Designing a nanobody against a Vibrionaceae tetratricopeptide repeat protein

The target was a tetratricopeptide repeat protein from Vibrionaceae, or possibly one domain of it. The site lay almost entirely on helices, which presented a mix of aliphatic, aromatic and charged side chains. All structures and binding effects described here are computed estimates, and it would take experiments to confirm them.

Target sequence: MLRSKDIELLLVHAALQVQYQKPEHAISILDAVLEIEPQHKEAMQTLAVACLQSGRYTRAIEVCEHLLKSDLHPDSAGLWFCLSQARWKQNDVDGARQAHRRYLQSLNSESHE

Starting nanobody: EVQLVESGGGVVQPGRSLRLSCAASGFTISDYSMHWVRQAPGKGLEWIGNIYLDGETDYNPSLKSLVTISRDDSTNTLYLQMNSLRAEDTAIYYCARENVDFDVIYLKPKMSWGKGTLVTVSS

A model of the two together, with the target as the first chain:
């Protein structure tokens, strides 16, 4: 039975696996976290990046779209960028440019209010 | 090693045109989204525009009629054509590669920047 502190340590570990270009290991950790907390936002954000890094573009798109629809407050620029890159790889060039424009717009709004 | 070297800057009279170059090495320029960004004295960075992998371009709406971004894949070079230059176009101009690798801690892409080239519009 995992506690909130144990989940935080697993997320740090998964992020390190992404940083060291080991996305399949990161996905395994993040799948386990999401079995326990299916709506864990940070886990899904890291999962989107790991899926992009590993060439799992369909899954990366699904996770990014889910987070962008349900995103209540976090910085969305990185999710738009991740979505754009995955769409380029799926040859959805119009969708990729559209997401990239949203990424650029989100950077301008970072200093909002 | 990735390198971006801007050139073509200098002193130019108002109303004139100028073409800046960005020579890329260590990577194929058409594999990345490439950007032009400028910084006027005492100001923040101002995005000029980008060219996508497929050659399509987007521009800052305030500069759209004055600038054109192009690329020559055979020389691995990015260009910025600027027309009808004004004193407020005085700035350091940077080219930048939008990297595909991702900073997962800050949830944002990494950028590779050139050193910049100074354009001074002065009568």

Residues are numbered sequentially along each chain, not by an antibody scheme. At the start, the binder's CDR3 loop laid F102, V104, L107 and P109 across a largely hydrophobic surface that included target V18, V49, G78 and F81. Its CDR2 loop faced target W88, R97 and R101, while binder Y52 and E98 both hydrogen-bonded to target H100. Each round mutated the best binder so far, called the baseline.

In round 1, V104->L, L107->Y and M111->R were predicted to stabilize the complex. The longer leucine at 104 kept target V18 and V49 and also reached A15. The tyrosine at 107 retained contact with target Q45, G78 and L79, added V49 and D75, and hydrogen-bonded to the Q45 backbone. Binder R111 only grazed the target, while binder K108 gained a salt bridge to target E110. Fuller coverage of the hydrophobic surface probably helped, though no mutation was tested alone. All three entered the baseline.

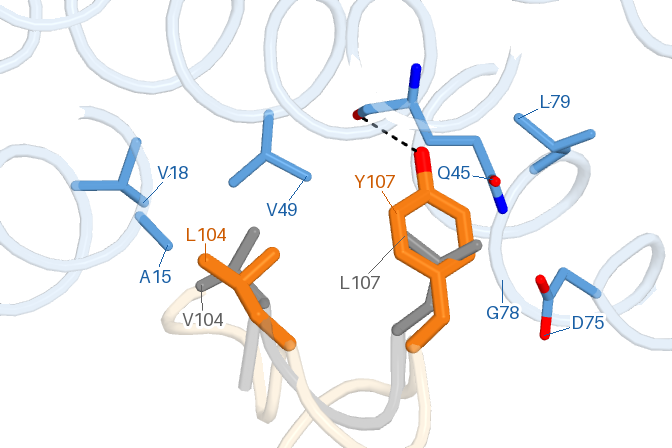
L107->Y and V104->L near target A15, V18, Q45 and V49, with old side chains in gray, new ones in orange and target residues in blue. The close-ups each come from a single predicted structure, whose polar contacts are dashed; a bond that most other predictions lack is treated as absent in the text.

Round 2 tried P109->Y and R111->F in CDR3, which the calculation disfavored. Proline had rested against target F81 and Y103, whereas tyrosine touched target Y103 and L107 and left F81. Phenylalanine at 111 found little to hold. The compact proline may fit better here, or help shape the loop. The baseline stayed as it was.

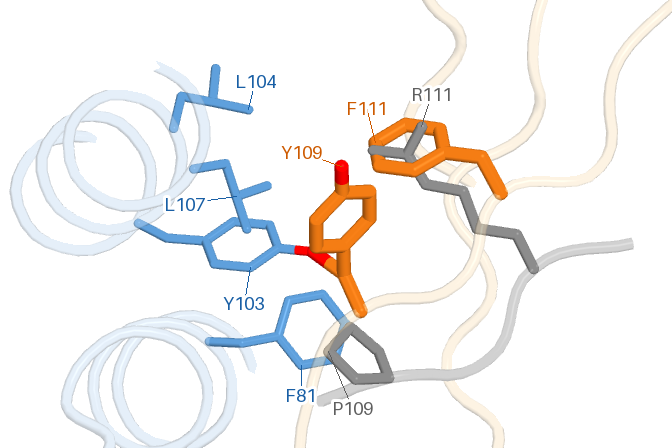
P109->Y and R111->F beside target F81, Y103, L104 and L107.

The CDR3 mutations of round 3, D101->R, F102->E and R111->M, were predicted to be very harmful and were dropped. Binder F102 had nestled among target V49, G78, F81 and C82. Glutamate lost that packing and made only a backbone hydrogen bond to target Q53, while the other new residues made no lasting contact. Putting a charge where a ring had covered nonpolar surface was the likeliest cost.

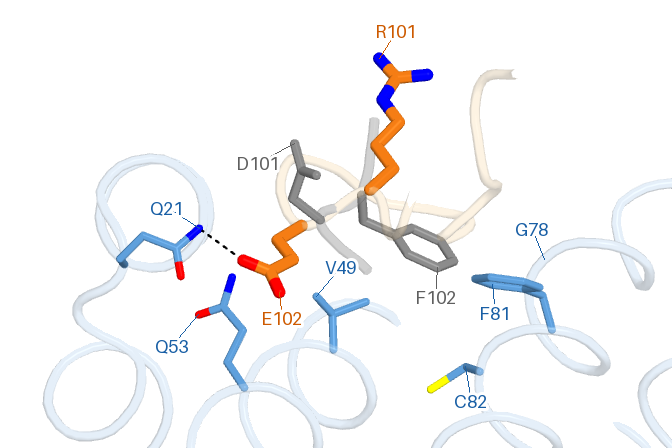
F102->E and D101->R with target Q21, V49, Q53 and F81.

Round 4 combined S33->D, Y52->L and Y106->R, one in each CDR, and was predicted to destabilize the complex. Leucine at 52 still touched target H100 but lost the tyrosine's hydrogen bond to it, along with packing on target W88 and R97. Binder E98 also shifted from target H100 to Y103. Positions 33 and 106 remained marginal, which points tentatively to the missing tyrosine. None was kept.

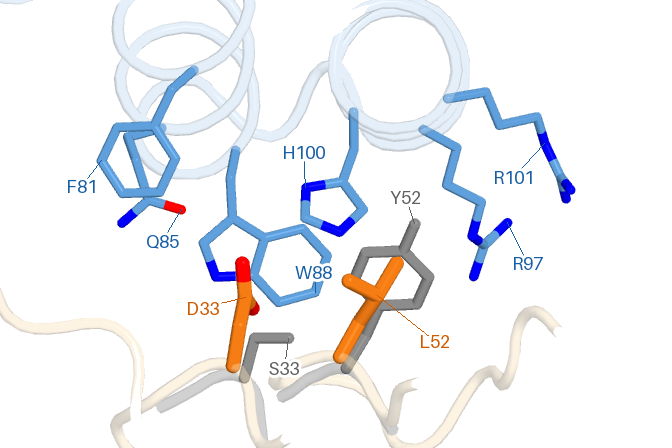
Y52->L and S33->D near target Q85, W88, R97 and H100.

In round 5, S33->V, L53->I and K108->S were predicted to be harmless but no real gain, so the baseline held. Isoleucine at 53 picked up target W88, while serine at 108 gave up the lysine's contact with target L107 and its salt bridge to target E110. Valine at 33 changed little. The gain and loss may have cancelled.

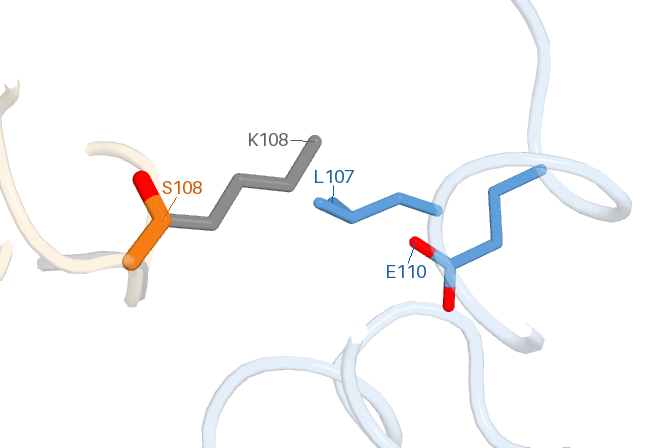
K108->S alongside target L107 and E110.

Round 6 introduced Y52->E, P109->K and R111->K, a set strongly disfavored by the calculation and discarded. The binder could not be placed reliably, so its new contacts are unknown. Charges had replaced both the tyrosine against target W88 and H100 and the proline against target F81 and Y103, plausibly disrupting CDR2 and CDR3 together.

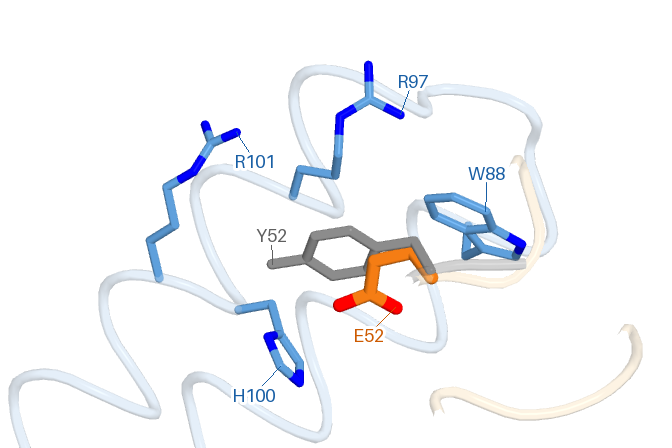
Y52->E, overlaid on the baseline pose, with target W88, R97, H100 and R101.

E98->L and Y107->L, in round 7, were predicted to destabilize the complex severely. Again no dependable binding geometry emerged, and the baseline stood. Leucine side chains cannot supply the hydrogen bonds that these CDR3 positions had made to target H100 and the Q45 backbone, which may explain the result.

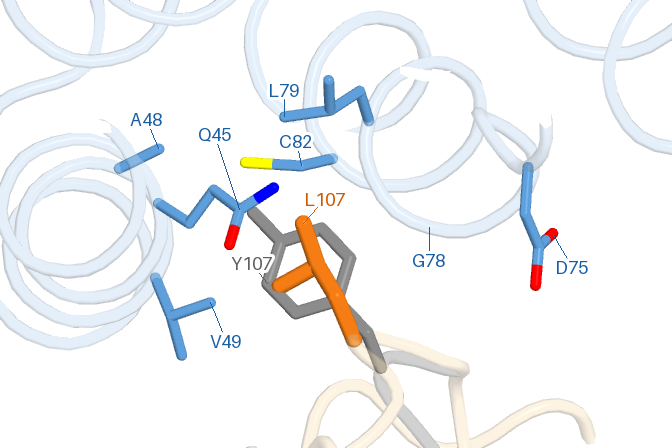
Y107->L among target Q45, V49, D75, G78 and L79.

Round 8 paired Y52->V with D58->W in CDR2 and was predicted to be very harmful. Valine kept some packing on target W88 and H100 but lost R97 and the H100 hydrogen bond. Tryptophan spread over target H100, R101 and L104 at the price of the aspartate's salt bridge to R101. Extra bulk apparently could not replace those polar interactions, and the pair was set aside.

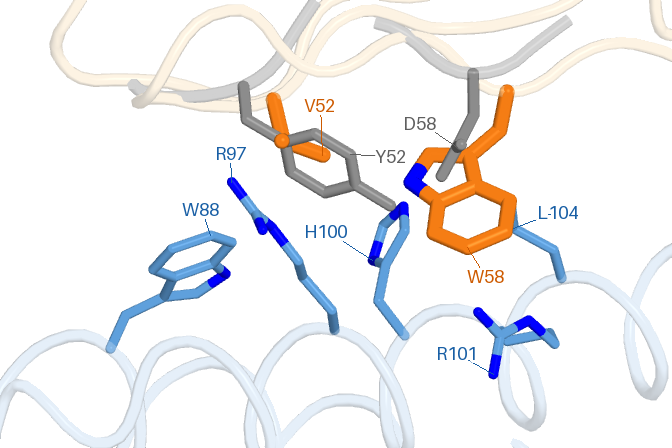
Y52->V and D58->W facing target W88, R97, H100, R101 and L104.

For round 9, the mutations were E98->V, Y107->N and P109->Y, and the calculation heavily disfavored them. The modelled arrangement was too uncertain to read. Valine could not reproduce the glutamate's hydrogen bond to target H100, and asparagine offered much less surface than tyrosine for target V49 and L79. Any of the three might have contributed, and none carried forward.

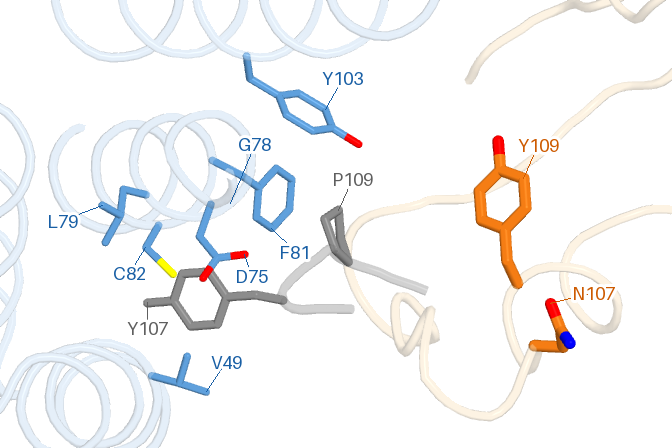
Y107->N and P109->Y, superimposed on the baseline pose, near target V49, L79, F81 and Y103.

Round 10 brought E56->Y, E98->I and F102->Y, which were predicted to be strongly destabilizing and were not retained. The original residues had touched target R97, H100 and the patch around F81, but the variant had no trustworthy pose. Every hydrophobic replacement of binder E98 had now ended this way. That suggests its polar contact with target H100 matters, although it was never mutated alone.

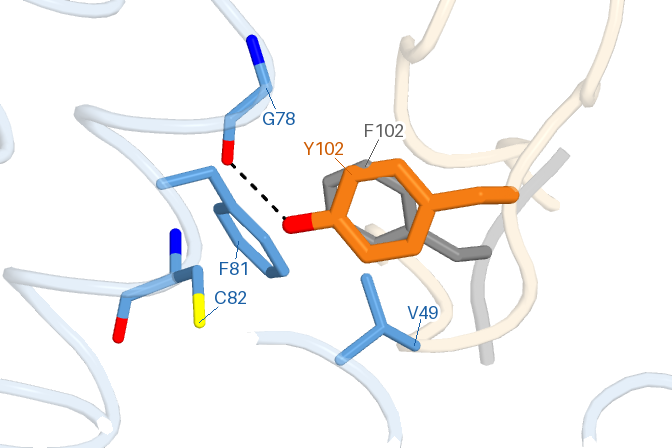
F102->Y with target V49, G78, F81 and C82.

In round 11, L104->G and Y107->I were predicted to be harmful. Glycine had no side chain to cover target A15, V18 and V49. Isoleucine lost the hydrogen bond to target Q45 and sat against target V49, G78, F81 and C82, while binder F102 lost its hold on most of that patch. CDR3 seems to have settled into a poorer fit, and the baseline was unchanged.

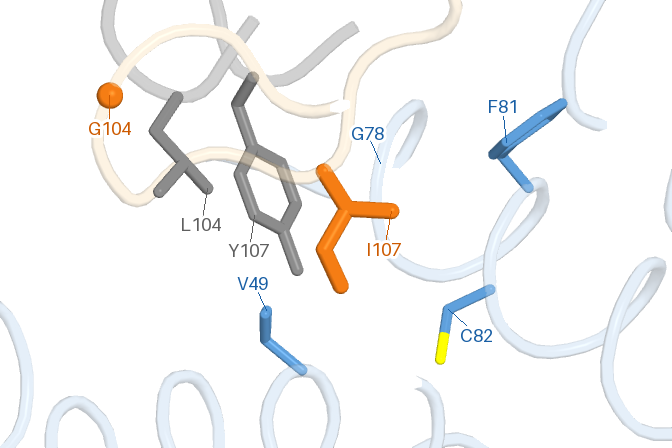
Y107->I and L104->G, with the baseline binder overlaid on the new pose, near target V49, G78, F81 and C82.

Round 12 tested S33->W and H35->Q in CDR1 with D101->Q in CDR3, and the calculation favored the combination. Where serine had merely brushed target H100, tryptophan lay against S84, Q85, W88 and H100. Binder Q35 packed against target L104, and binder Q101 stayed peripheral. CDR2 adjusted too: D54 lost its salt bridge to target R97, while binder T57 gained a backbone hydrogen bond to that arginine. The large ring filling unused space is a plausible explanation, though it was not isolated. This became the baseline.

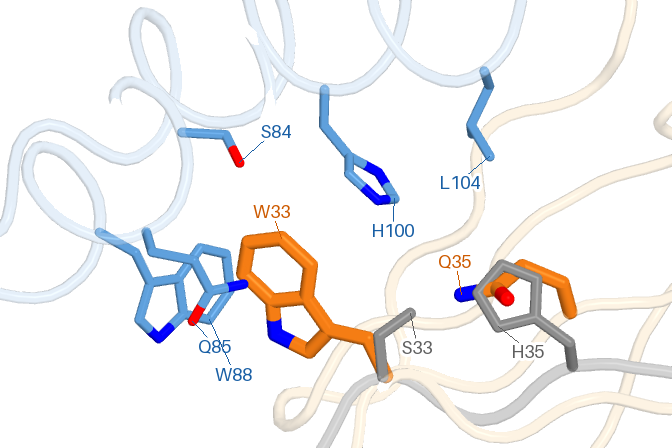
S33->W and H35->Q beside target S84, Q85, W88, H100 and L104.

Y52->D, D54->G and D58->S followed in round 13 and were predicted to destabilize the complex. Aspartate at 52 formed a salt bridge with target R97 but lost the hydrogen bond to target H100. Serine at 58 gave up salt bridges to target R97 and R101, and position 54 remained marginal. The new charge pair apparently fell short of the losses, so the set was dropped.

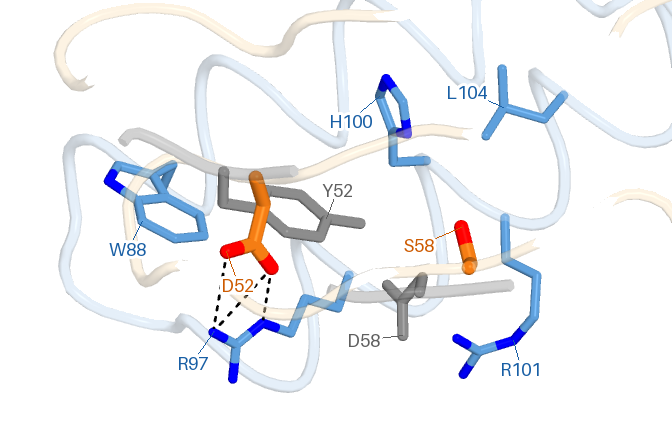
Y52->D and D58->S near target W88, R97, H100 and R101.

Round 14 made the mutations D58->E and Y107->L, predicted to be very harmful and likewise dropped. Glutamate kept the salt bridge to target R101 but not to R97, hinting that length matters as well as charge. Leucine touched target Q45 and L79 and made a backbone hydrogen bond with G78, but lost V49 and the bond to the Q45 backbone. Either change could have been responsible.

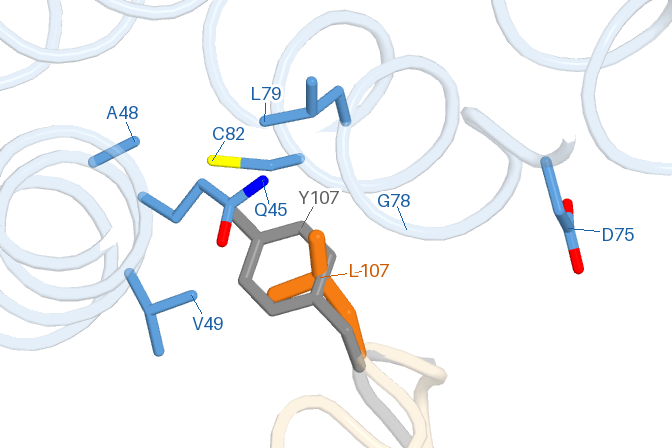
Y107->L next to target Q45, V49, G78 and L79.

In round 15, D58->L, V100->I and F102->L were sharply disfavored by the calculation. Leucine at 58 touched target R101 but could form no salt bridge. Leucine at 102 kept target V49 and F81 while losing G78 and C82, and binder E98 came away from target H100. Isoleucine at 100 gained packing on target L52 and Q85, evidently too little to compensate. The baseline remained.

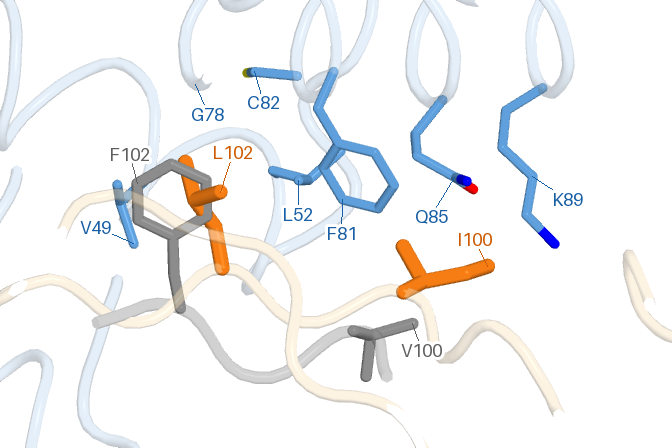
F102->L and V100->I with target V49, L52, F81 and Q85.

Round 16 joined D58->L to Y107->H, with a large predicted destabilization. The salt bridges from 58 to target R97 and R101 vanished again, as did the hold of binder E98 on target H100. Histidine only skimmed the region around target Q45 and G78, suggesting that a smaller, more polar ring could not stand in for tyrosine. Neither was adopted.

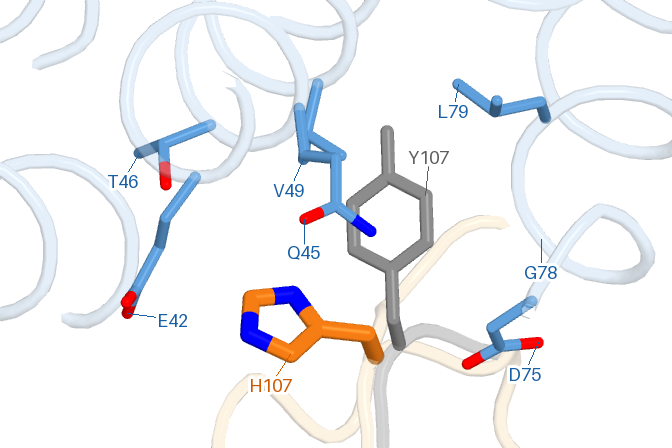
Y107->H near target E42, Q45, T46, D75 and G78.

L104->V, Y107->L and R111->M, in round 17, undid the mutations of round 1 and were predicted to be very harmful. Both 104 and 107 lost target V49, the hydrogen bond to the target Q45 backbone disappeared, and methionine made no persistent contact. The larger residues thus seemed to matter alongside the new CDR1 as well, and the baseline kept them.

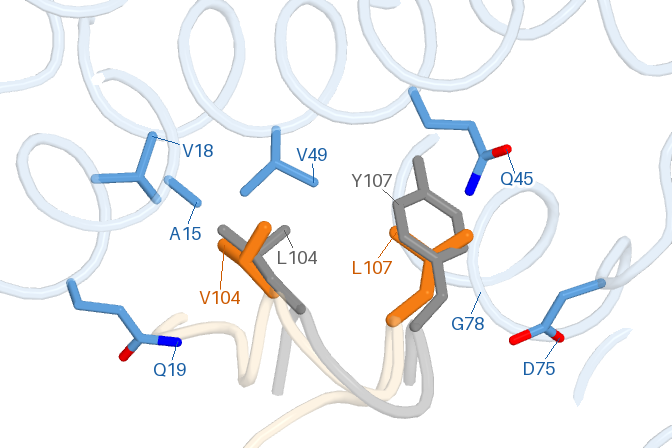
Y107->L and L104->V among target A15, V18, Q45 and V49.

Round 18 tried L53->Y and V100->I, which were predicted to be helpful. Tyrosine at 53 preserved packing on target W88 and added a hydrogen bond to target Q85. Valine at 100 had hardly reached Q85, but the longer isoleucine packed against target L52, Q53 and Q85, with a backbone hydrogen bond to Q53. Both joined the baseline. Since V100->I also appeared in round 15, its companions there were probably the problem.

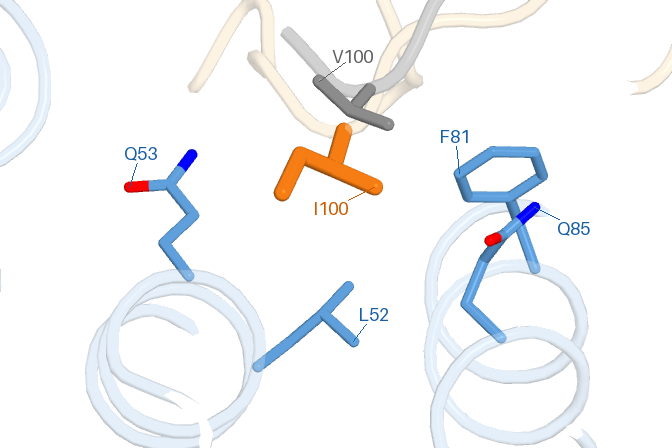
V100->I beside target L52, Q53, F81 and Q85.

In round 19, E56->G and K108->R were predicted to stabilize the complex and were kept. The lysine at 108 no longer had a stable contact in the baseline, whereas arginine formed salt bridges with target D75 and E110 and rested on A77. Its broad charged group probably suits the space between those acids. Glycine at 56 gave up most of its contact with target R97, and binder Y107 lost target D75, without erasing the overall gain.

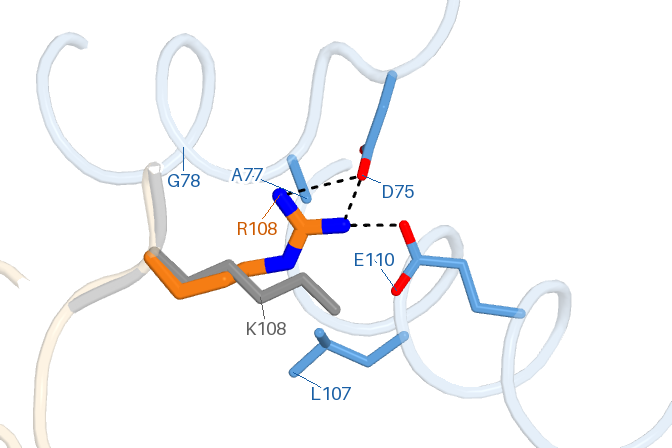
K108->R with target D75, A77, G78, L107 and E110.

The round 19 design was the best overall. The calculation favored it by a wide margin over the starting nanobody and modelled its interface with confidence.

Final nanobody: EVQLVESGGGVVQPGRSLRLSCAASGFTISDYWMQWVRQAPGKGLEWIGNIYYDGGTDYNPSLKSLVTISRDDSTNTLYLQMNSLRAEDTAIYYCARENIQFDLIYYRPKRSWGKGTLVTVSS

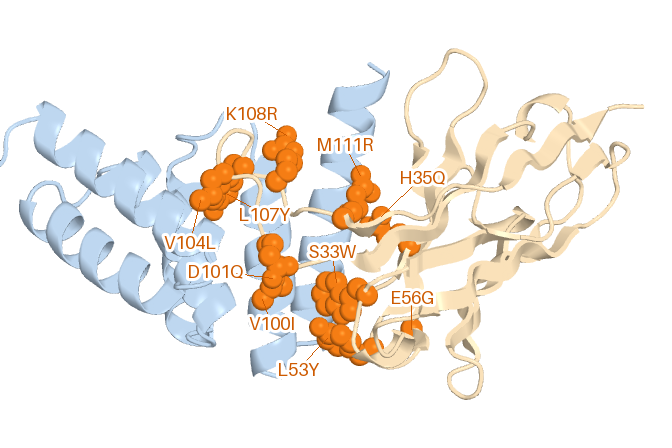
The whole final complex, with the target in pale blue, the binder in pale orange and side chains that differ from the start as orange spheres.

The predictions favor a binder that covers the target's hydrophobic surface with substantial CDR3 side chains: phenylalanine at 102 against target V49 and F81, leucine at 104 against target A15 and V18, and tyrosine at 107, which both packs and hydrogen-bonds to the target Q45 backbone. Isoleucine at 100 and a compact proline at 109 extend that coverage. Around target W88 and H100, they favor aromatic residues at binder positions 33, 52 and 53, with binder Y52 and E98 hydrogen-bonding to the histidine. Complementary charges complete the interface, with aspartate at 58 for target R97 and R101, and arginine at 108 for target D75 and E110.

The calculation disfavored designs that shrank binder positions 52, 104 or 107, put a charge at 102 or 109, made 98 hydrophobic, or replaced the aspartate at 58, even with glutamate. Because mutations always came in groups, each of these preferences remains an inference.